# Reshaping a minibinder against DNA endonuclease VII

Our target is DNA endonuclease VII: MKLKNAQLAPIRIQMRAKQGGLCAVCQLPVPLDNAVLDHCHRHGALRGVLHRSCNSMLGVLENNRGRYGLGDDTQFSAFLTHAAAYIIRHKEPQTKFLHPTFLTEDEKRLKRNEKARKKRATSPAKVSK

Our starting minibinder: QTLDEIAEELQEETEELEEEAESIKDKEDREEAQENLEFAKILYKYAMGEKNERDKAIIVKEFAEQIAEAREFIEERR

Backbone model:
């Protein structure tokens, strides 16, 4: 059944209640003023009620998956399934190695001090910008 | 006036509008009016069941808007 625009609010409210008041993606409480009705852009059927932010993030992922080489459904699903655990696991270092583009607080401080020292040494007349 | 009292008044108006919709002569318009009121009844159910006062107020507001639109639709076609 294709819904009319006027029917969207009752259905959104009903679907959220059937979801126990939880966002269908993140499973955390979604207040009604932040609840949006989501649908599949491939077949048009309603999927669930999400936080506005969850809906936006899901849209970004779905709209850009092909652009970033994740157009295959199997790979995309595997990425989404494992990404959270990967991020959580790496909240603490898992190796002793640091990437060369990362600056420690000591390295940042040394870089700031060296920049300030060079600026003072040439500041009075020649380097003024 | 409490949100429950407002929702109950809206439901009474819904029932009155169901009777008025029966007088619409055009079959398609009559069926559309009846469908709109069936969807509005969903809002009554969830307004009365909602425990969170902020969410309940949103449901009651949506219910009032649906009923106002249904009334206008029916009055134009009677």
């Amino acid at each position: 059944m294709k819904l009319k625009n006027a029917q969207l609010a009752p259905i959104r409210i009903q679907m959220r209640a059937k979801q126990g008041g939880l966002c269908a993606v993140c499973q955390l409480p979604v207040p009604l003023d932040n609840a949006v009705l989501d649908h599949c852009h491939r077949h048009g059927a309603l999927r669930g009620v999400l936080h506005r932010s969850c809906n936006s993030m899901l849209g970004v992922l779905e709209n850009n998956r092909g652009r970033y080489g994740l157009g295959d459904d199997t790979q995309f699903s595997a990425f989404l399934t494992h990404a959270a655990a990967y991020i959580i696991r790496h909240k603490e270092p898992q190796t002793k190695f640091l990437h060369p583009t990362f600056l420690t607080e000591d390295e940042k401080r040394l870089k700031r001090n060296e920049k300030a020292r060079k600026k003072r040494a040439t500041s009075p007349a020649k380097v003024s910008k | 006036q409490t949100l429950d009292e407002i929702a109950e008044e809206l439901q009474e108006e819904t029932e009155e509008l169901e009777e008025e919709a029966e007088s619409i002569k055009d079959k398609e318009d009559r069926e559309e009016a009846q469908e709109n009121l069936e969807f509005a009844k969903i809002l009554y159910k969830y307004a009365m069941g909602e425990k969170n006062e902020r969410d309940k107020a949103i449901i009651v507001k949506e219910f009032a808007e649906q009923i106002a639109e249904a009334r206008e639709f029916i009055e134009e076609r009677r």

Every structure and binding change here is a computational prediction, unconfirmed by measurement.

## Step 1

We begin with phenylalanine in place of the binder's Glu50 and valine in place of Ile58, and predicted binding weakens greatly. Glu50 forms a salt bridge with target Arg16, and Ile58 rests against target Leu32 and Asp33. Losing the charge and trimming the packing could both hurt, but the variant cannot be placed reliably.

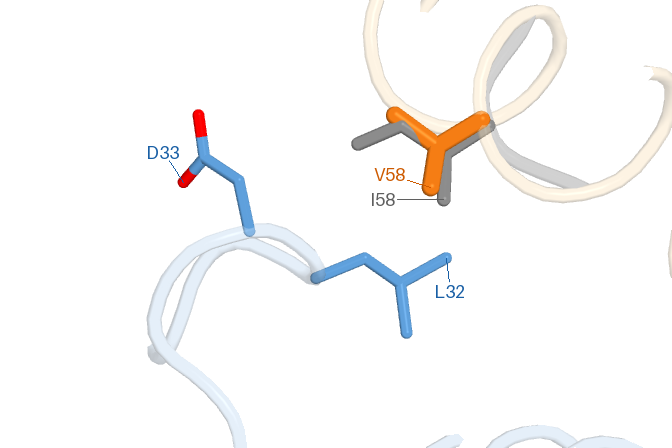
Valine in place of Ile58, overlaid on the earlier pose by target Leu32 and Asp33, with the old side chain gray, the new orange and the target's residues blue. Each close-up shows one of several predicted models, with close polar atoms joined by dashes; the text counts only contacts that most of the models share.

## Step 2

It would seem that lysine in place of the binder's Glu32, with leucine in place of Ile42, leaves predicted affinity far lower. A salt bridge to target Lys4 becomes a meeting of positive charges, which presumably repel. Meanwhile, position 42 leaves target Pro10 and only grazes Gln14.

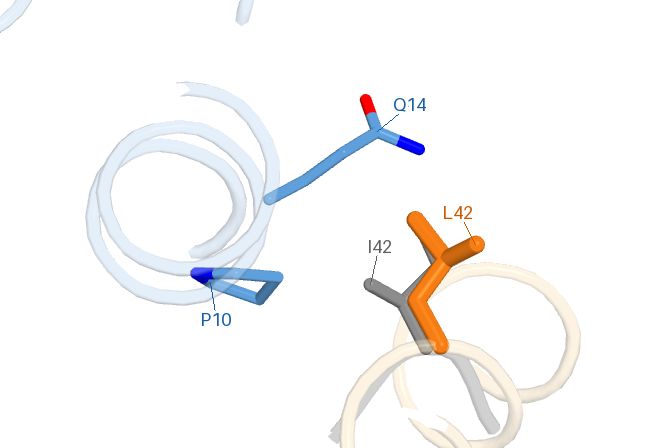
Leucine in place of Ile42, near target Pro10 and Gln14.

## Step 3

Serine in place of Glu32 and methionine in place of Glu62 in the binder are expected to lower affinity sharply. Serine cannot keep the salt bridge to target Lys4, and methionine alters a side chain lying against target Ala9 and Ile13. Without a dependable pose, we cannot see the new contacts.

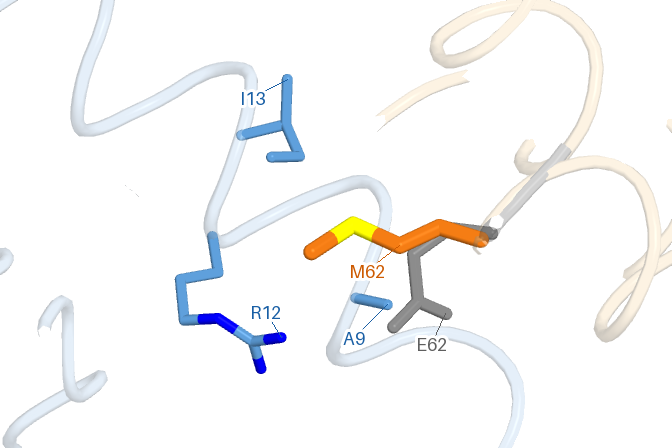
Methionine in place of Glu62, near target Ala9, Arg12 and Ile13.

## Step 4

With valine in place of the binder's Thr14 and tyrosine in place of Glu62, modelled binding is much weaker. Thr14, on the first helix, has no lasting target contact. Tyrosine might crowd target Ala9 and Ile13, although the variant's placement is uncertain.

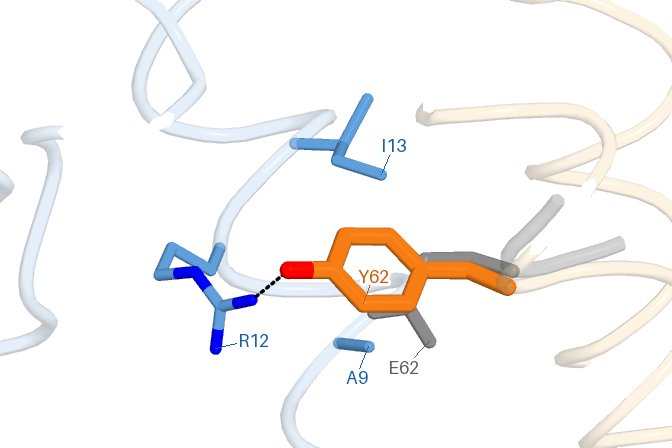
Tyrosine in place of Glu62, near target Ala9, Arg12 and Ile13.

## Step 5

It would seem that alanine in place of the binder's Glu69, with tryptophan in place of Phe73, leaves predicted affinity higher. Both enter the working design, our best so far. The contacts don't explain this gain: Glu69 only brushes target Ala6, and neither new residue on this third helix steadily touches the target.

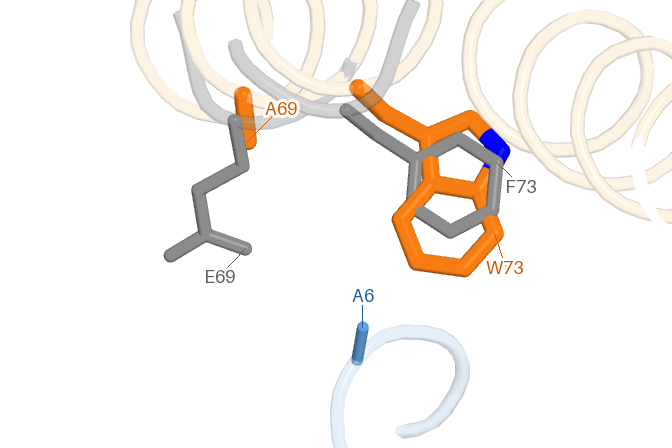
Alanine in place of Glu69 and tryptophan in place of Phe73, with target Ala6.

## Step 6

Lysine in place of Glu22 and phenylalanine in place of Leu43 in the binder are expected to raise affinity, and we carry both forward. Position 22 makes no steady target contact either way. On the second helix, Leu43 by now packs only against target Pro10, whereas phenylalanine covers Ala9, Pro10 and Ile13.

A broad ring on a nonpolar patch plausibly explains the gain, though this replacement is never tested alone. Notice that the gain comes even as binder Glu32 and Glu50 lose their salt bridges.

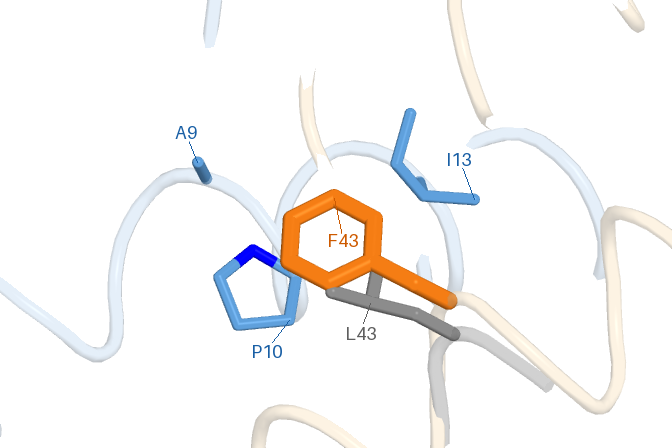
Phenylalanine in place of Leu43, near target Ala9, Pro10 and Ile13.

## Step 7

Now take leucine in place of the binder's Phe43 and isoleucine in place of Gln66: predicted binding falls far below the working design's. Leucine misses target Ala9. Isoleucine reaches target Pro10, but its side chain cannot make glutamine's hydrogen bond to the target backbone at Ala6. Either loss may matter.

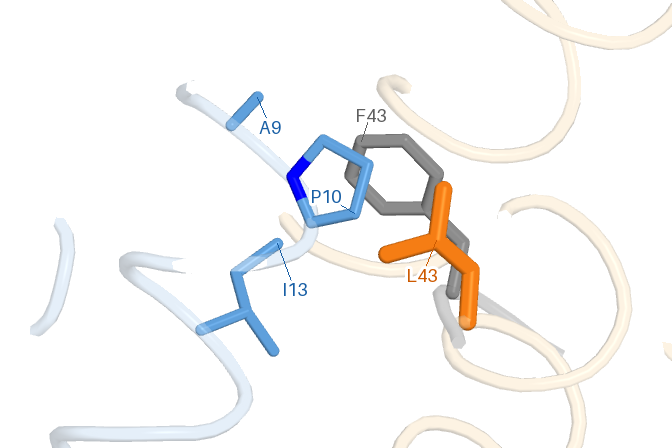
Leucine in place of Phe43, near target Ala9, Pro10 and Ile13.

## Step 8

It would seem that serine in place of the binder's Phe43, with isoleucine in place of Asp55, leaves computed affinity lower. Serine hardly reaches the nonpolar patch. Asp55 does three jobs on the target: it pairs with Arg16, hydrogen-bonds to the Leu32 backbone and packs against Leu32. Isoleucine merely skims both residues.

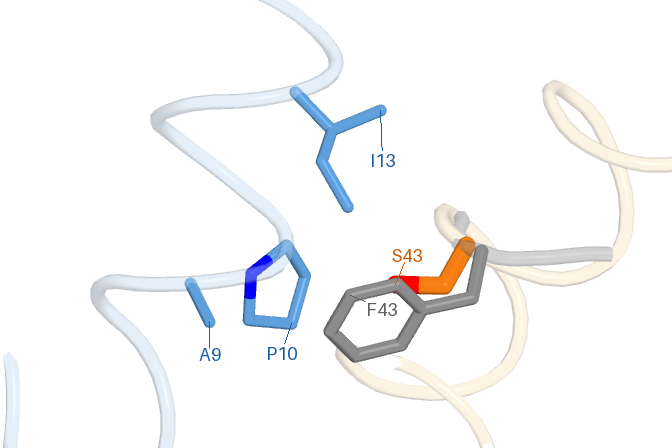
Serine in place of Phe43, near target Ala9, Pro10 and Ile13.

## Step 9

Glutamate in place of Asp55 and isoleucine in place of Gln66 in the binder are expected to lower affinity. Glutamate keeps all three of aspartate's interactions, so suspicion falls on position 66 and its lost hydrogen bond to target Ala6. However, binder Glu35 also loses its salt bridge to target Lys4.

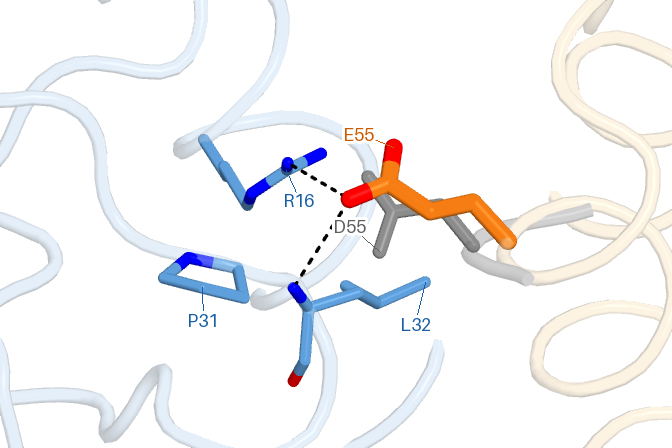
Glutamate in place of Asp55, near target Arg16, Pro31 and Leu32.

## Step 10

With methionine in place of the binder's Phe63 and isoleucine in place of Gln66, predicted binding weakens greatly. No trustworthy pose emerges. Isoleucine again lacks the amide that bonds to target Ala6. Phe63 has no steady target contact, so any effect there may act through the binder's fold.

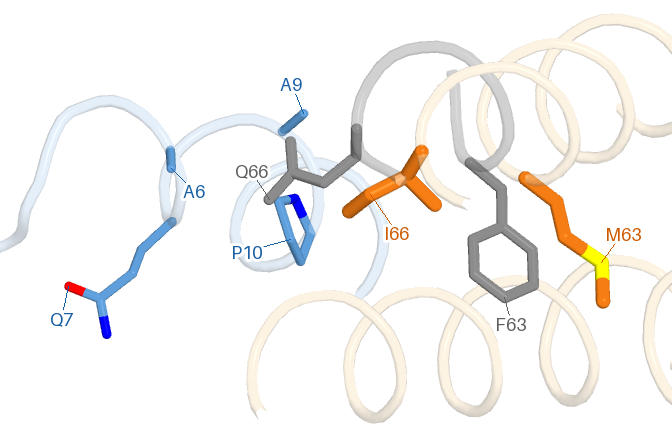
Isoleucine in place of Gln66 and methionine in place of Phe63, with target Ala6, Gln7, Ala9 and Pro10.

## Step 11

It would seem that valine in place of the binder's Phe43, with tyrosine in place of Asp55, leaves modelled affinity far lower. Valine loses target Ala9. Tyrosine lies against target Pro31 and Leu32, but that packing may be a poor trade for a salt bridge and a hydrogen bond.

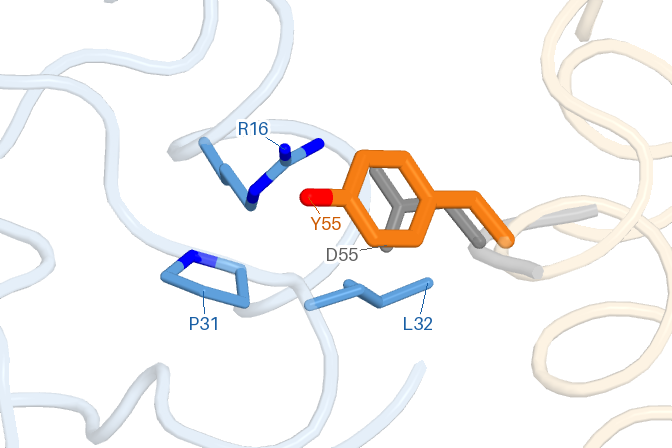
Tyrosine in place of Asp55, near target Arg16, Pro31 and Leu32.

## Step 12

Arginine in place of Glu32 and proline in place of Asp55 in the binder are expected to lower affinity steeply. The pose is unresolved, so we reason from chemistry. Arginine could repel target Lys4, while proline removes the partner of target Arg16 and may distort the binder's third helix.

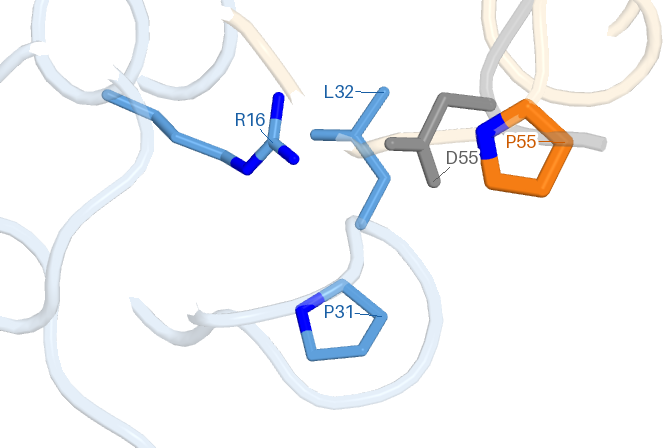
Proline in place of Asp55, overlaid on the earlier pose by target Arg16, Pro31 and Leu32.

## Step 13

Put leucine in place of both Phe43 and Gln66 in the binder, and computed binding is much weaker. As in step 7, the contact with target Ala9 and the hydrogen bond to target Ala6 disappear. Leu66 leans on target Pro10, which apparently does not compensate.

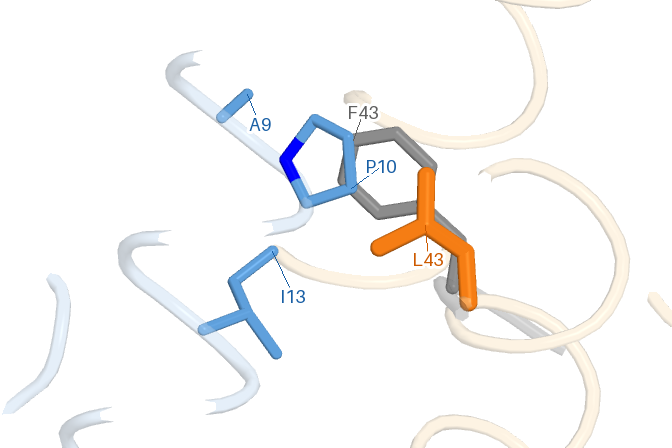
Leucine in place of Phe43, beside target Ala9, Pro10 and Ile13.

## Step 14

It would seem that glutamine in place of the binder's Glu32, with asparagine in place of Ile42, leaves predicted affinity lower. Position 32 lets go of target Lys4. Where isoleucine packs against target Pro10 and Gln14, polar asparagine only grazes Gln14. Binder Glu35 also loses its salt bridge and hydrogen bond, suggesting a wider loosening along the second helix.

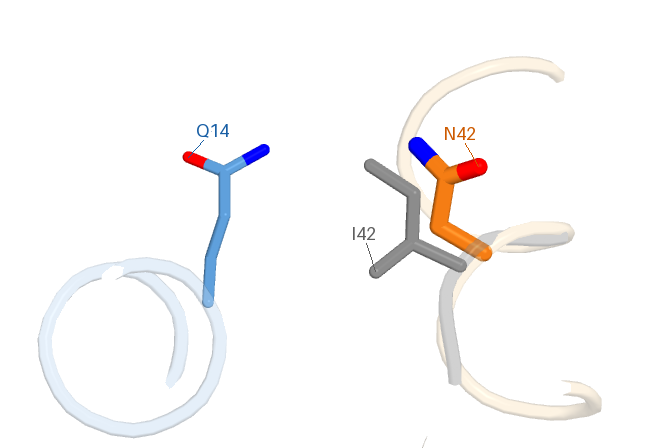
Asparagine in place of Ile42 near target Gln14, with the old binder overlaid on the new pose.

## Step 15

Tyrosine in place of Asp55 and tryptophan in place of Glu62 in the binder are expected to lower affinity sharply. In the working design, these acids pair with target Arg16 and Arg12, respectively. Neutral rings cannot supply those salt bridges, which may be why no convincing pose appears.

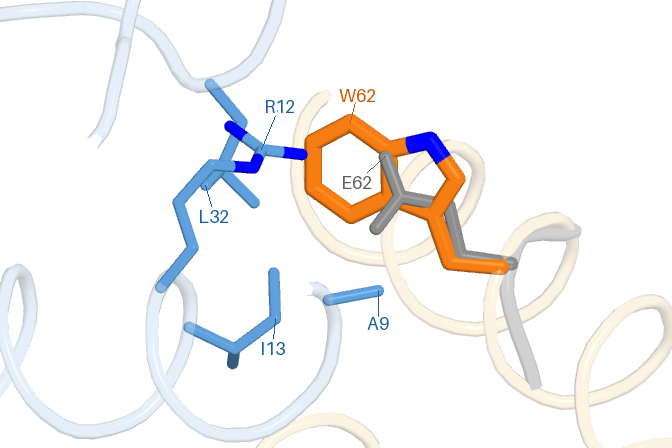
Tryptophan in place of Glu62, overlaid on the earlier pose by target Ala9, Arg12, Ile13 and Leu32.

## Step 16

With aspartate in place of the binder's Glu32 and phenylalanine in place of Glu35, predicted binding weakens greatly. Asp32 takes over the salt bridge to target Lys4, and Phe35 still packs against target Met1 and Gln7. But Gln7 loses its hydrogen bonds with binder positions 35 and 36, a likely cost.

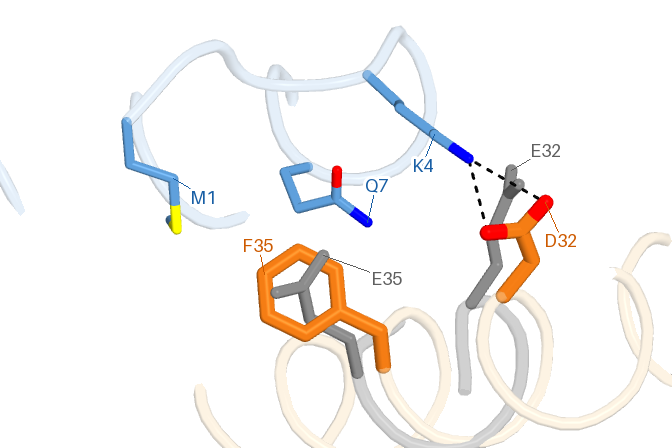
Phenylalanine in place of Glu35 and aspartate in place of Glu32, with target Met1, Lys4 and Gln7.

## Step 17

It would seem that arginine in place of the binder's Asp55, with aspartate in place of Glu62, leaves computed affinity far lower. Arg55 sets a positive charge beside target Arg16. Asp62 stays negative yet loses the salt bridge to target Arg12, perhaps because it is one carbon shorter.

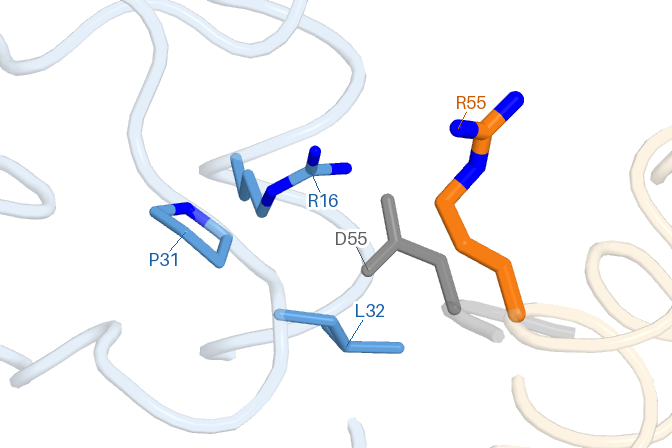
Arginine in place of Asp55, near target Arg16, Pro31 and Leu32.

## Step 18

Valine in place of Phe43 and glutamine in place of Asp55 in the binder are expected to lower affinity greatly. Glutamine keeps the hydrogen bond to target Leu32 but has no charge to offer target Arg16. Valine again misses target Ala9, so we cannot apportion the blame.

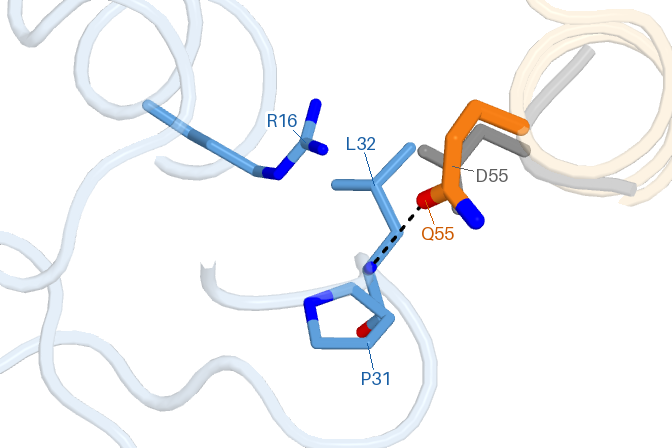
Glutamine in place of Asp55, near target Arg16, Pro31 and Leu32.

## What this target wants

Our best design comes from step 6. It carries Lys22, Phe43, Ala69 and Trp73, and is predicted to bind far better than the start.

Its sequence: QTLDEIAEELQEETEELEEEAKSIKDKEDREEAQENLEFAKIFYKYAMGEKNERDKAIIVKEFAEQIAAAREWIEERR

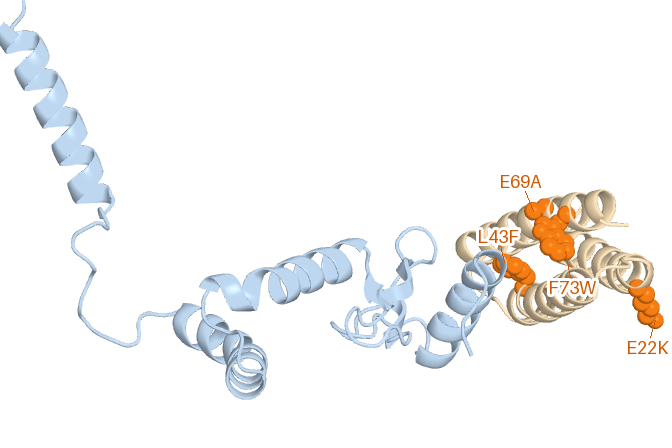
The final complex, with the target pale blue, the binder pale orange and side chains that differ from the start as orange spheres.

The predictions favor a nonpolar center on the binder's second and third helices. Phenylalanine at 43 spans target Ala9, Pro10 and Ile13, supported by binder Ile42 and Ile58. Binder Phe39, Tyr46 and Ile59 add packing, though no step tests them.

Around that center, they favor matched polar partners: binder Glu35 for target Lys4 and Gln7, an acid at 55 for target Arg16 and the Leu32 backbone, glutamate at 62 for target Arg12, and glutamine at 66 for the target's Ala6 backbone.

Because replacements always come in pairs, each preference remains an inference. With that caution, the predictions favor avoiding smaller side chains at 43, positive charges at 32 and 55, and nonpolar or aromatic replacements at 35, 55, 62 and 66.